The Type IV secretion protein Rhs from Sorangium cellulosum presents a site made mostly of strands, where aromatic and aliphatic side chains lie among charged ones. The chemical problem for a 65-residue minibinder is to cover that greasy surface while accommodating the charges around it.

Target sequence: MDELGREVSWKHDRLGRAVERSDEDGTTTWTWDEAEHGVGKLAEVASPEGHRATYRYDALGRLSETERTIEGERFATAIDYDVYSRPFRLWYPHAEGERRFGVRRIFDAHGHLVGLRDERSREMFWRLEGTDEAGRIRIEEFGNGVTTERSYHETQGRLRRVATMKDHVVLQDLWYGYL

Starting binder: GKYILVQKLIGNELEFHLLDKDGKLKKKVKEPLIQPYEAITIPKKIKSKDGKEIILNYVIPKLPQ

A model of the two together, with the target as the first chain:
Amino acid sequence: MDELGREVSWKHDRLGRAVERSDEDGTTTWTWDEAEHGVGKLAEVASPEGHRATYRYDALGRLSETERTIEGERFATAIDYDVYSRPFRLWYPHAEGERRFGVRRIFDAHGHLVGLRDERSREMFWRLEGTDEAGRIRIEEFGNGVTTERSYHETQGRLRRVATMKDHVVLQDLWYGYL
Amino acid sequence: GKYILVQKLIGNELEFHLLDKDGKLKKKVKEPLIQPYEAITIPKKIKSKDGKEIILNYVIPKLPQ
Repeated sequence: MDELGREVSWKHDRLGRAVERSDEDGTTTWTWDEAEHGVGKLAEVASPEGHRATYRYDALGRLSETERTIEGERFATAIDYDVYSRPFRLWYPHAEGERRFGVRRIFDAHGHLVGLRDERSREMFWRLEGTDEAGRIRIEEFGNGVTTERSYHETQGRLRRVATMKDHVVLQDLWYGYL
Repeated sequence: GKYILVQKLIGNELEFHLLDKDGKLKKKVKEPLIQPYEAITIPKKIKSKDGKEIILNYVIPKLPQ
């Protein structure tokens, strides 16, 4: 079964890792361990309709590049790491003749992710405005002026409500119940 | 190359849209996820050679993959 309610079958290797999913659209395969510096890690995804993704790792075993081949064209996403080995910058595939789009992650002094911004223009796409005493997200702001506010159940800490707003207008107000 | 790749996160699947430089859809492929992740989607505007605005949507993972 899958989250979309369709019939799905899975195969796993001896370590319990997914290696195959079959559904009405075809068969997706995952290959593990075969990448240089990538023992224990994903090396390839082969999906129906002829696209393939390969994963490359740096000398420290950290994911540095994902390359997708679709219709004979190659598209690479790259990851840069800071001195603390945190992935701090993500480069997206770029069209010929255009500057490459990159997103920088901003961390606070405690190592928490608090922002996402355009590497070139420095436009903020997302910013963490506040957390509760347990460090859970309470308030976040997006570059288009949308904000979200979350609250949590006192006894279990599960998410109770997410309210999404722009220009003081509620766009979405979701309430969660648990048995 | 000569195409633009745009990804979308739909349910528990990634969806990749291959566009020409005028923003016309040439192919759409799906890639199931082993594990879900939290991300935001941002629009970026570009102009085609005809001067039309094309909106590209980028999925940006919040957590390391």

All structures and binding effects here are computed rather than measured, and may be mistaken. Each candidate is built on and compared with the baseline, the best design so far.

## Candidate 1

The swaps are Y3R, P32H and P64Q. Binder Y3 rests on target E73, P32 on target R21, T28 and W30, and P64 on target P87. The variant is predicted to bind about as well as the baseline, which stays. R3 forms salt bridges with target E71 and E73, but H32 gives up target T28 and Q64 only grazes the surface. Gains and losses may cancel.

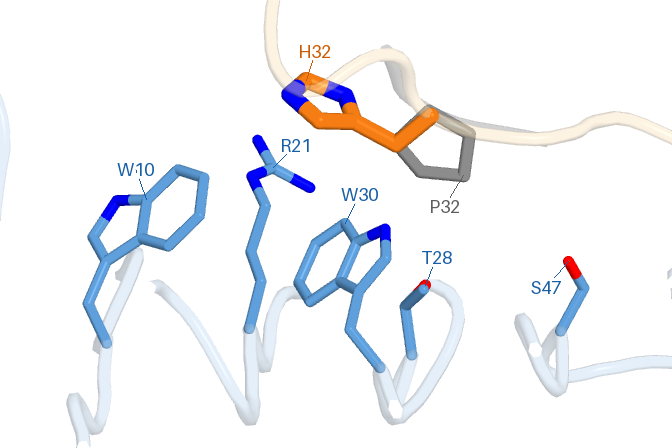
P32H near target R21, T28 and W30, with the old side chain gray, the new one orange and target residues blue. These views use one predicted model apiece and draw its polar contacts as dashes; a bond that most other predictions lack is treated as absent in the text.

## Candidate 2

L5V, F16W and S48D come together. Binder L5 lies against target I70 and F75, F16 meets target R68, and S48 has no lasting contact. The predicted effect on binding is unfavorable. No reliable pose emerges, so a shortened side chain at 5 and an oversized ring at 16 are only suspects.

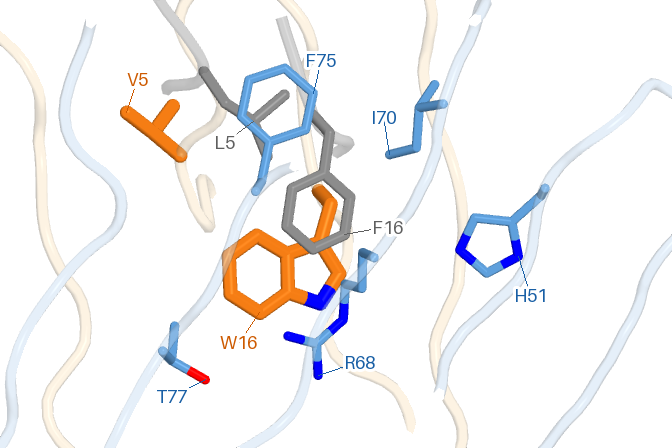
F16W and L5V near target R68, I70 and F75.

## Candidate 3

I42N changes a binder strand residue that leans on target F125. On this prediction, binding would be much weaker. The complex cannot be placed with confidence; a polar amide is probably a poor partner for the phenyl ring.

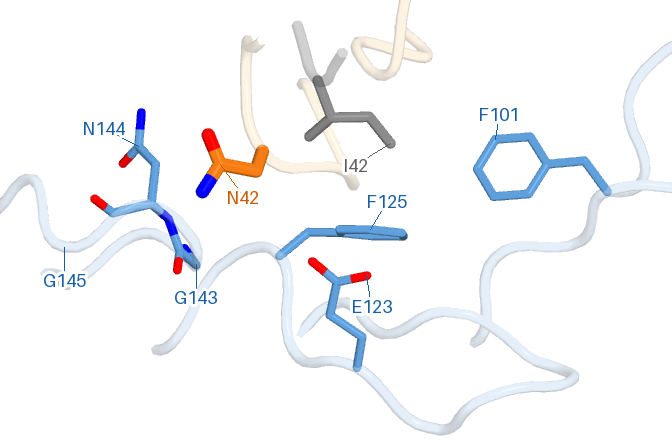
I42N overlaid on the earlier pose, near target F101 and F125.

## Candidate 4

L5F and P32V alter two binder strands, where L5 touches target I70 and F75, and P32 touches target R21, T28 and W30. The prediction: a better binder, and both swaps enter the baseline. In a shifted pose, F5 contacts target F75 and P93 and makes a backbone hydrogen bond to target Y92, while V32 keeps target R21 and W30. The ring may fill more hydrophobic space, and valine suits a strand better than proline, but their contributions cannot be separated.

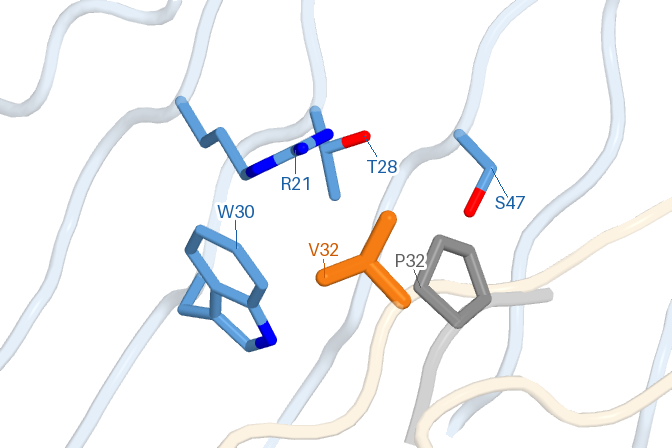
P32V near target R21, T28 and W30.

## Candidate 5

The swaps are F5L, K44R and L63N. Binder F5 sits on target F75 and P93, K44 lies along target F101 and F125 and pairs with target D118, and L63 touches target P87. The set is likely detrimental to binding. L5 returns to target I70 and F75, R44 retains only target F101, and N63 hardly reaches the target. Lost nonpolar contact at any of the three could be responsible.

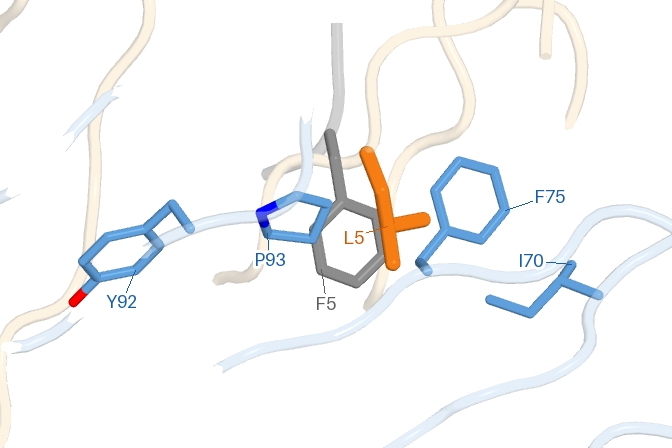
F5L near target I70, F75 and P93.

## Candidate 6

G1N, K30S and K44D are combined. Binder G1 and K30 only brush the target, whereas K44 has its salt bridge to target D118. Together they make for a much worse predicted binder. There is no dependable pose, though an aspartate facing target D118 could plausibly be repelled.

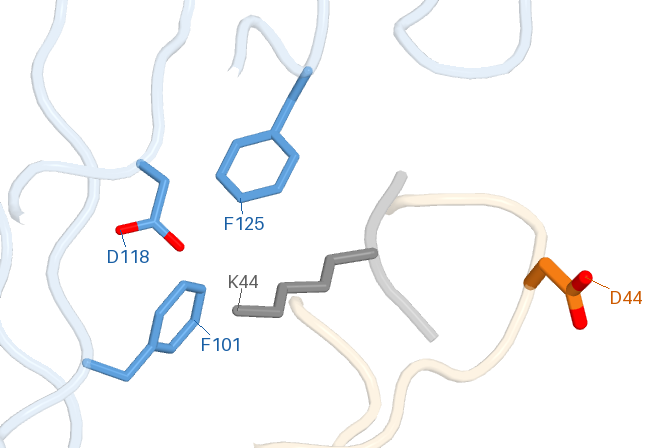
K44D overlaid on the earlier pose, near target F101, D118 and F125.

## Candidate 7

Next are L18A, K30L and Y58W. Binder L18 covers target I70 and F75, and K30 makes glancing contact. Y58 nestles among target T77, L90, W91, Y92 and V103, hydrogen bonding to the backbone of target L90. The variant is modelled as a far worse binder than the baseline. Its pose is uncertain, but alanine may leave a gap, and tryptophan adds bulk while removing the hydroxyl.

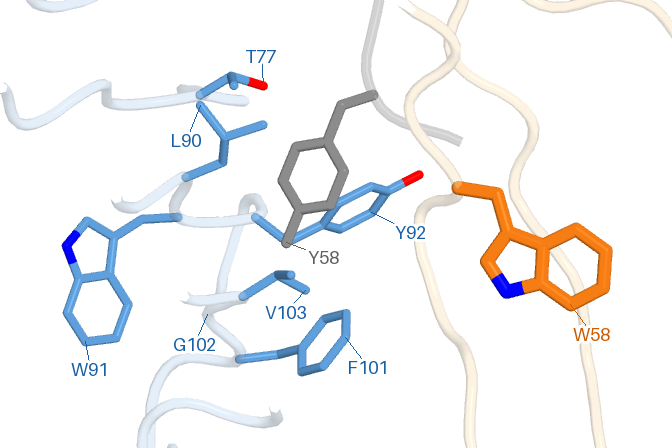
Y58W overlaid on the earlier pose, near target L90, W91 and Y92.

## Candidate 8

N57S shortens a binder strand residue that just skims target Y92. The computed effect on binding is unfavorable. Serine skims the same ring, so the contacts do not explain the loss.

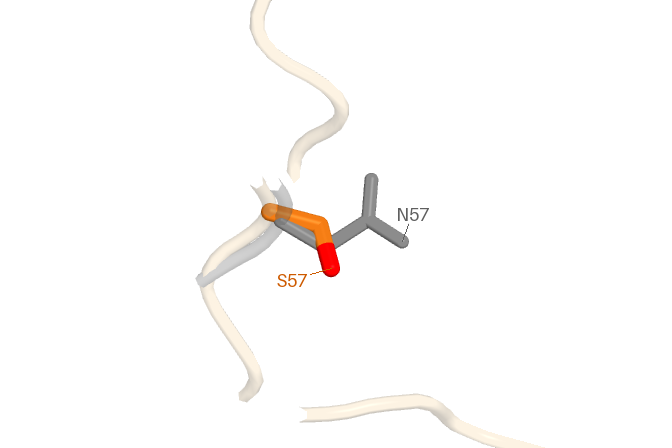
N57S, with no target residue close enough to draw.

## Candidate 9

K27E and E31N change charges on one binder strand. K27 pairs with target E49 and E71; E31 touches target V45, hydrogen bonds to target H51 and pairs with target R68. The swaps are predicted to make binding much weaker, and no trustworthy pose results. Glutamate at 27 would face two like charges, and asparagine at 31 may be too short to reach its partners.

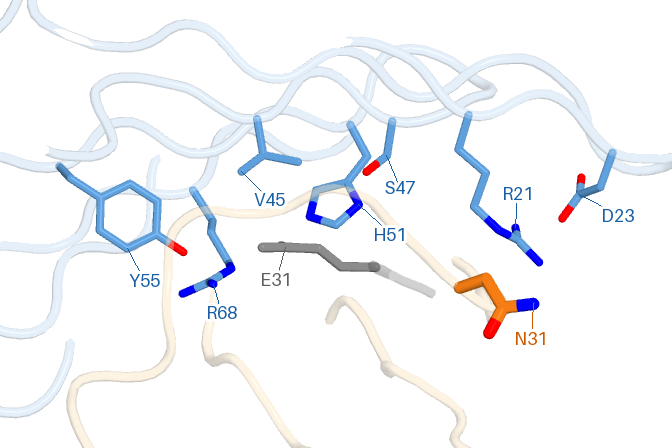
E31N overlaid on the earlier pose, near target V45, H51 and R68.

## Candidate 10

A39V enlarges a binder strand residue with no consistent target contact. The prediction: a worse binder. Valine finds no partner either, but the pose moves and binder Y37 loses its hydrogen bond to target Y55. Other contacts are gained, so the cause is unclear and probably indirect.

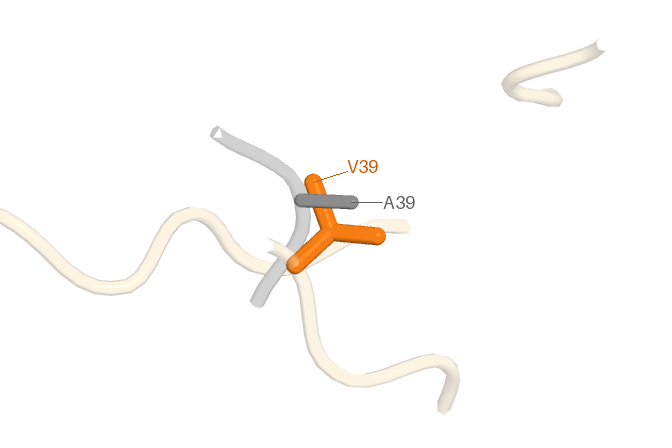
A39V, with no target residue close enough to draw.

## Candidate 11

V32S replaces the binder valine resting on target R21 and W30. It is likely to be highly detrimental to binding. Serine hydrogen bonds to target R21 but leaves target W30, and binder I34 slips off target W10 and A18. One polar bond apparently cannot replace the packing here.

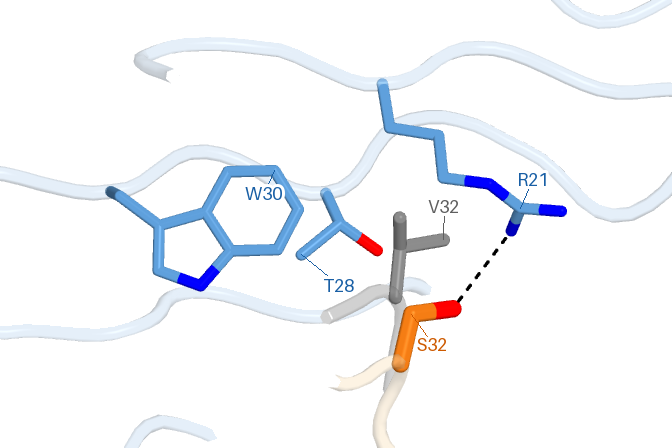
V32S near target R21, T28 and W30.

## Candidate 12

The swaps are E31Q, I34L and K44R. Binder E31 engages target V45, H51 and R68; I34 sits among target W10, A18, W30 and W32; K44 meets target F101, F125 and D118. These make for a better predicted binder, and all three are carried forward. Q31 keeps target V45 and hydrogen bonds to target Y55 and R68, L34 has the same partners as isoleucine, and R44 keeps only target F101. The pose shifts, bringing binder I40 onto target L116 and W126. Neither lost salt bridge seems essential, but no single swap can claim the gain.

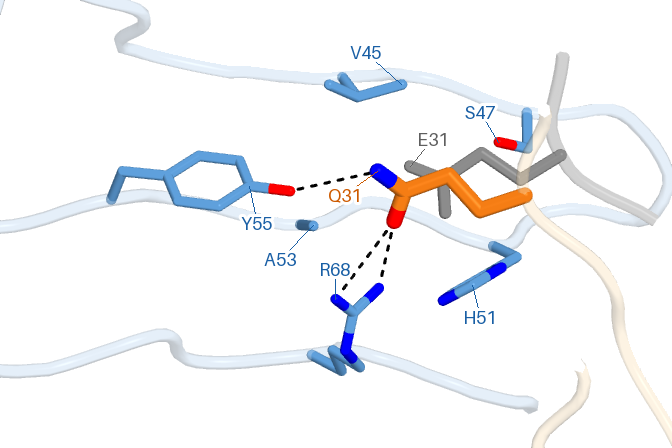
E31Q near target V45, H51, Y55 and R68.

## Candidate 13

L63N is tried alone, in a binder loop where leucine now contacts target L113. The variant is predicted to bind far worse than the baseline. Asparagine holds no stable contact, suggesting that the leucine is a hydrophobic anchor. The same swap may have contributed to the decline in candidate 5.

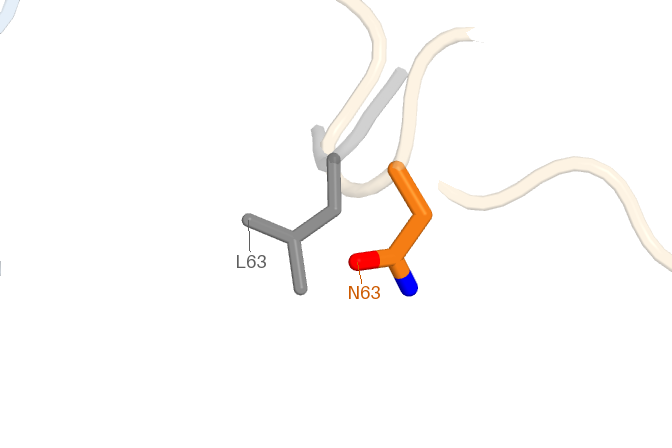
L63N, with the old binder overlaid on the new pose and no target residue close enough to draw.

## Candidate 14

I42S revisits the binder residue on target F125. The computed effect is strongly unfavorable. Serine scarcely reaches target F101, V103 and F125, and binder I40 leaves target L116 as the pose moves. As with asparagine, a polar group seems unable to hold this patch.

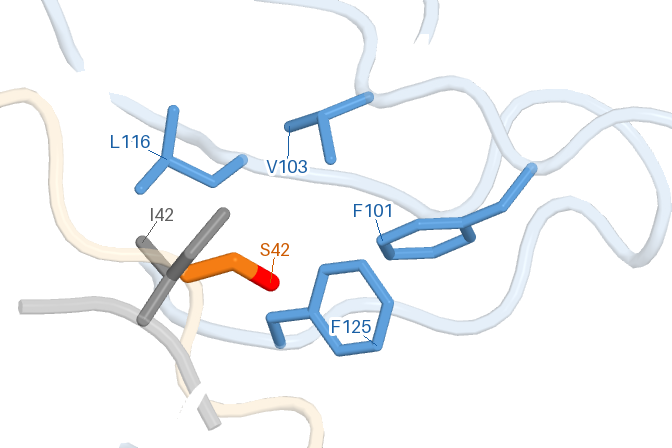
I42S near target F101, V103, L116 and F125.

## Candidate 15

K21M, I40L and K45L come together. Binder K21 pairs with target E98, I40 lies on target L116 and W126, and K45 pairs with target E123. On this prediction, binding would be much weaker. None of the new residues keeps a steady contact. Removing two salt bridges could explain it, as could the changed branching at 40.

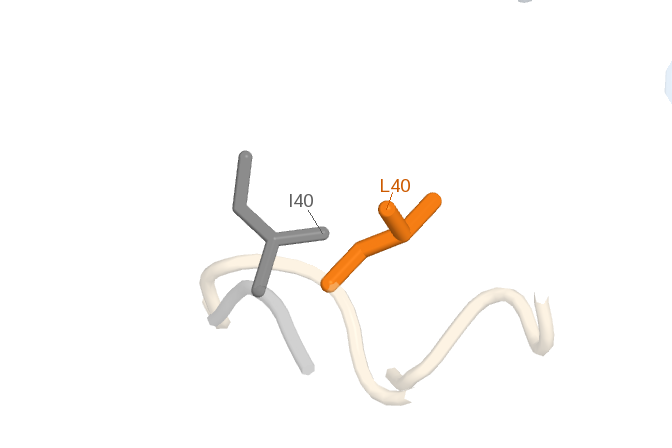
I40L, with the old binder overlaid on the new pose and no target residue close enough to draw.

## Candidate 16

The swaps are G1K, Q31Y and P64Y. Binder G1 grazes target E73, Q31 bonds to target Y55 and R68, and P64 rests on target P87 and R105. The prediction: a far worse binder. All three add bulk, so crowding is possible, but no credible pose is available to show it.

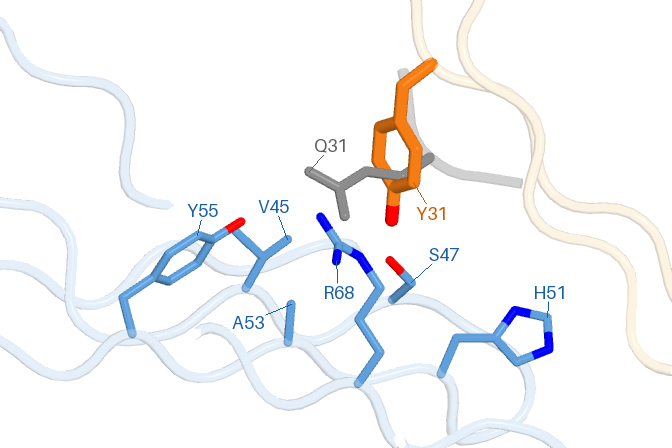
Q31Y near target V45, H51, Y55 and R68.

## Candidate 17

I42V removes one carbon from the binder side chain on target F125. It is likely beneficial for binding and is kept. Valine stays on that ring, binder I60 gains target Y92 and V103, and the backbone of binder G1 bonds to that of target E96. A smaller side chain that remains nonpolar and branched may let the neighbors settle closer.

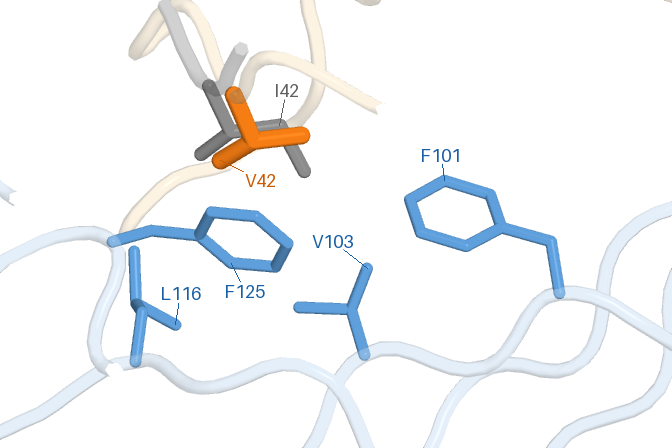
I42V near target F101, V103, L116 and F125.

## What the predictions favor

Candidate 17 is the best design overall, carrying L5F, E31Q, P32V, I34L, I42V and K44R. It is predicted to bind far better than the start, with a confidently modelled interface.

Final binder: GKYIFVQKLIGNELEFHLLDKDGKLKKKVKQVLLQPYEAITVPRKIKSKDGKEIILNYVIPKLPQ

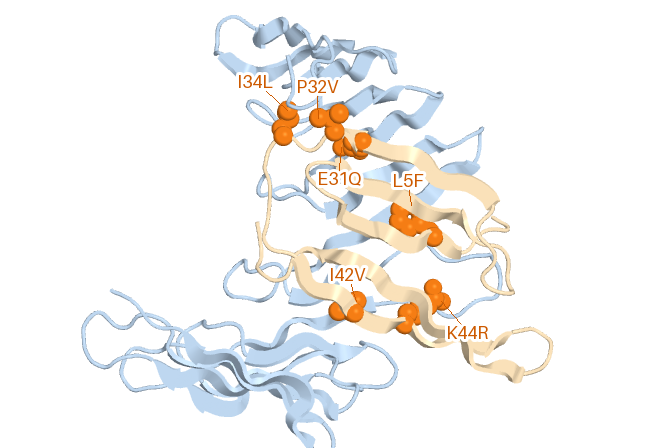
The final complex, with the target pale blue, the binder pale orange and side chains that differ from the start as orange spheres.

The predictions favor well-fitted nonpolar side chains across the site. Single swaps give the clearest evidence: valine at binder 32 against target R21 and W30, valine at 42 against target F125, and leucine at 63 against target L113. Polar replacements at these positions sharply weaken predicted binding when tried alone.

Combined swaps and modelled contacts give softer support for phenylalanine at binder 5 and leucine at 18 around target F75, leucine at 34 among the target's tryptophans, isoleucine at 40 on target L116 and W126, and Y58 and I60 by target Y92. Among polar contacts, the models favor glutamine at binder 31 for target Y55 and R68, and lysines at 27, 45 and 62 opposite target glutamates.

They argue against trading packing for a lone hydrogen bond, placing acids opposite the target's acids, and enlarging binder 16, 31 or 58, although the last two warnings rest on combined swaps. Even binder A39 and N57, with little or no target contact, are predicted to do better left unchanged.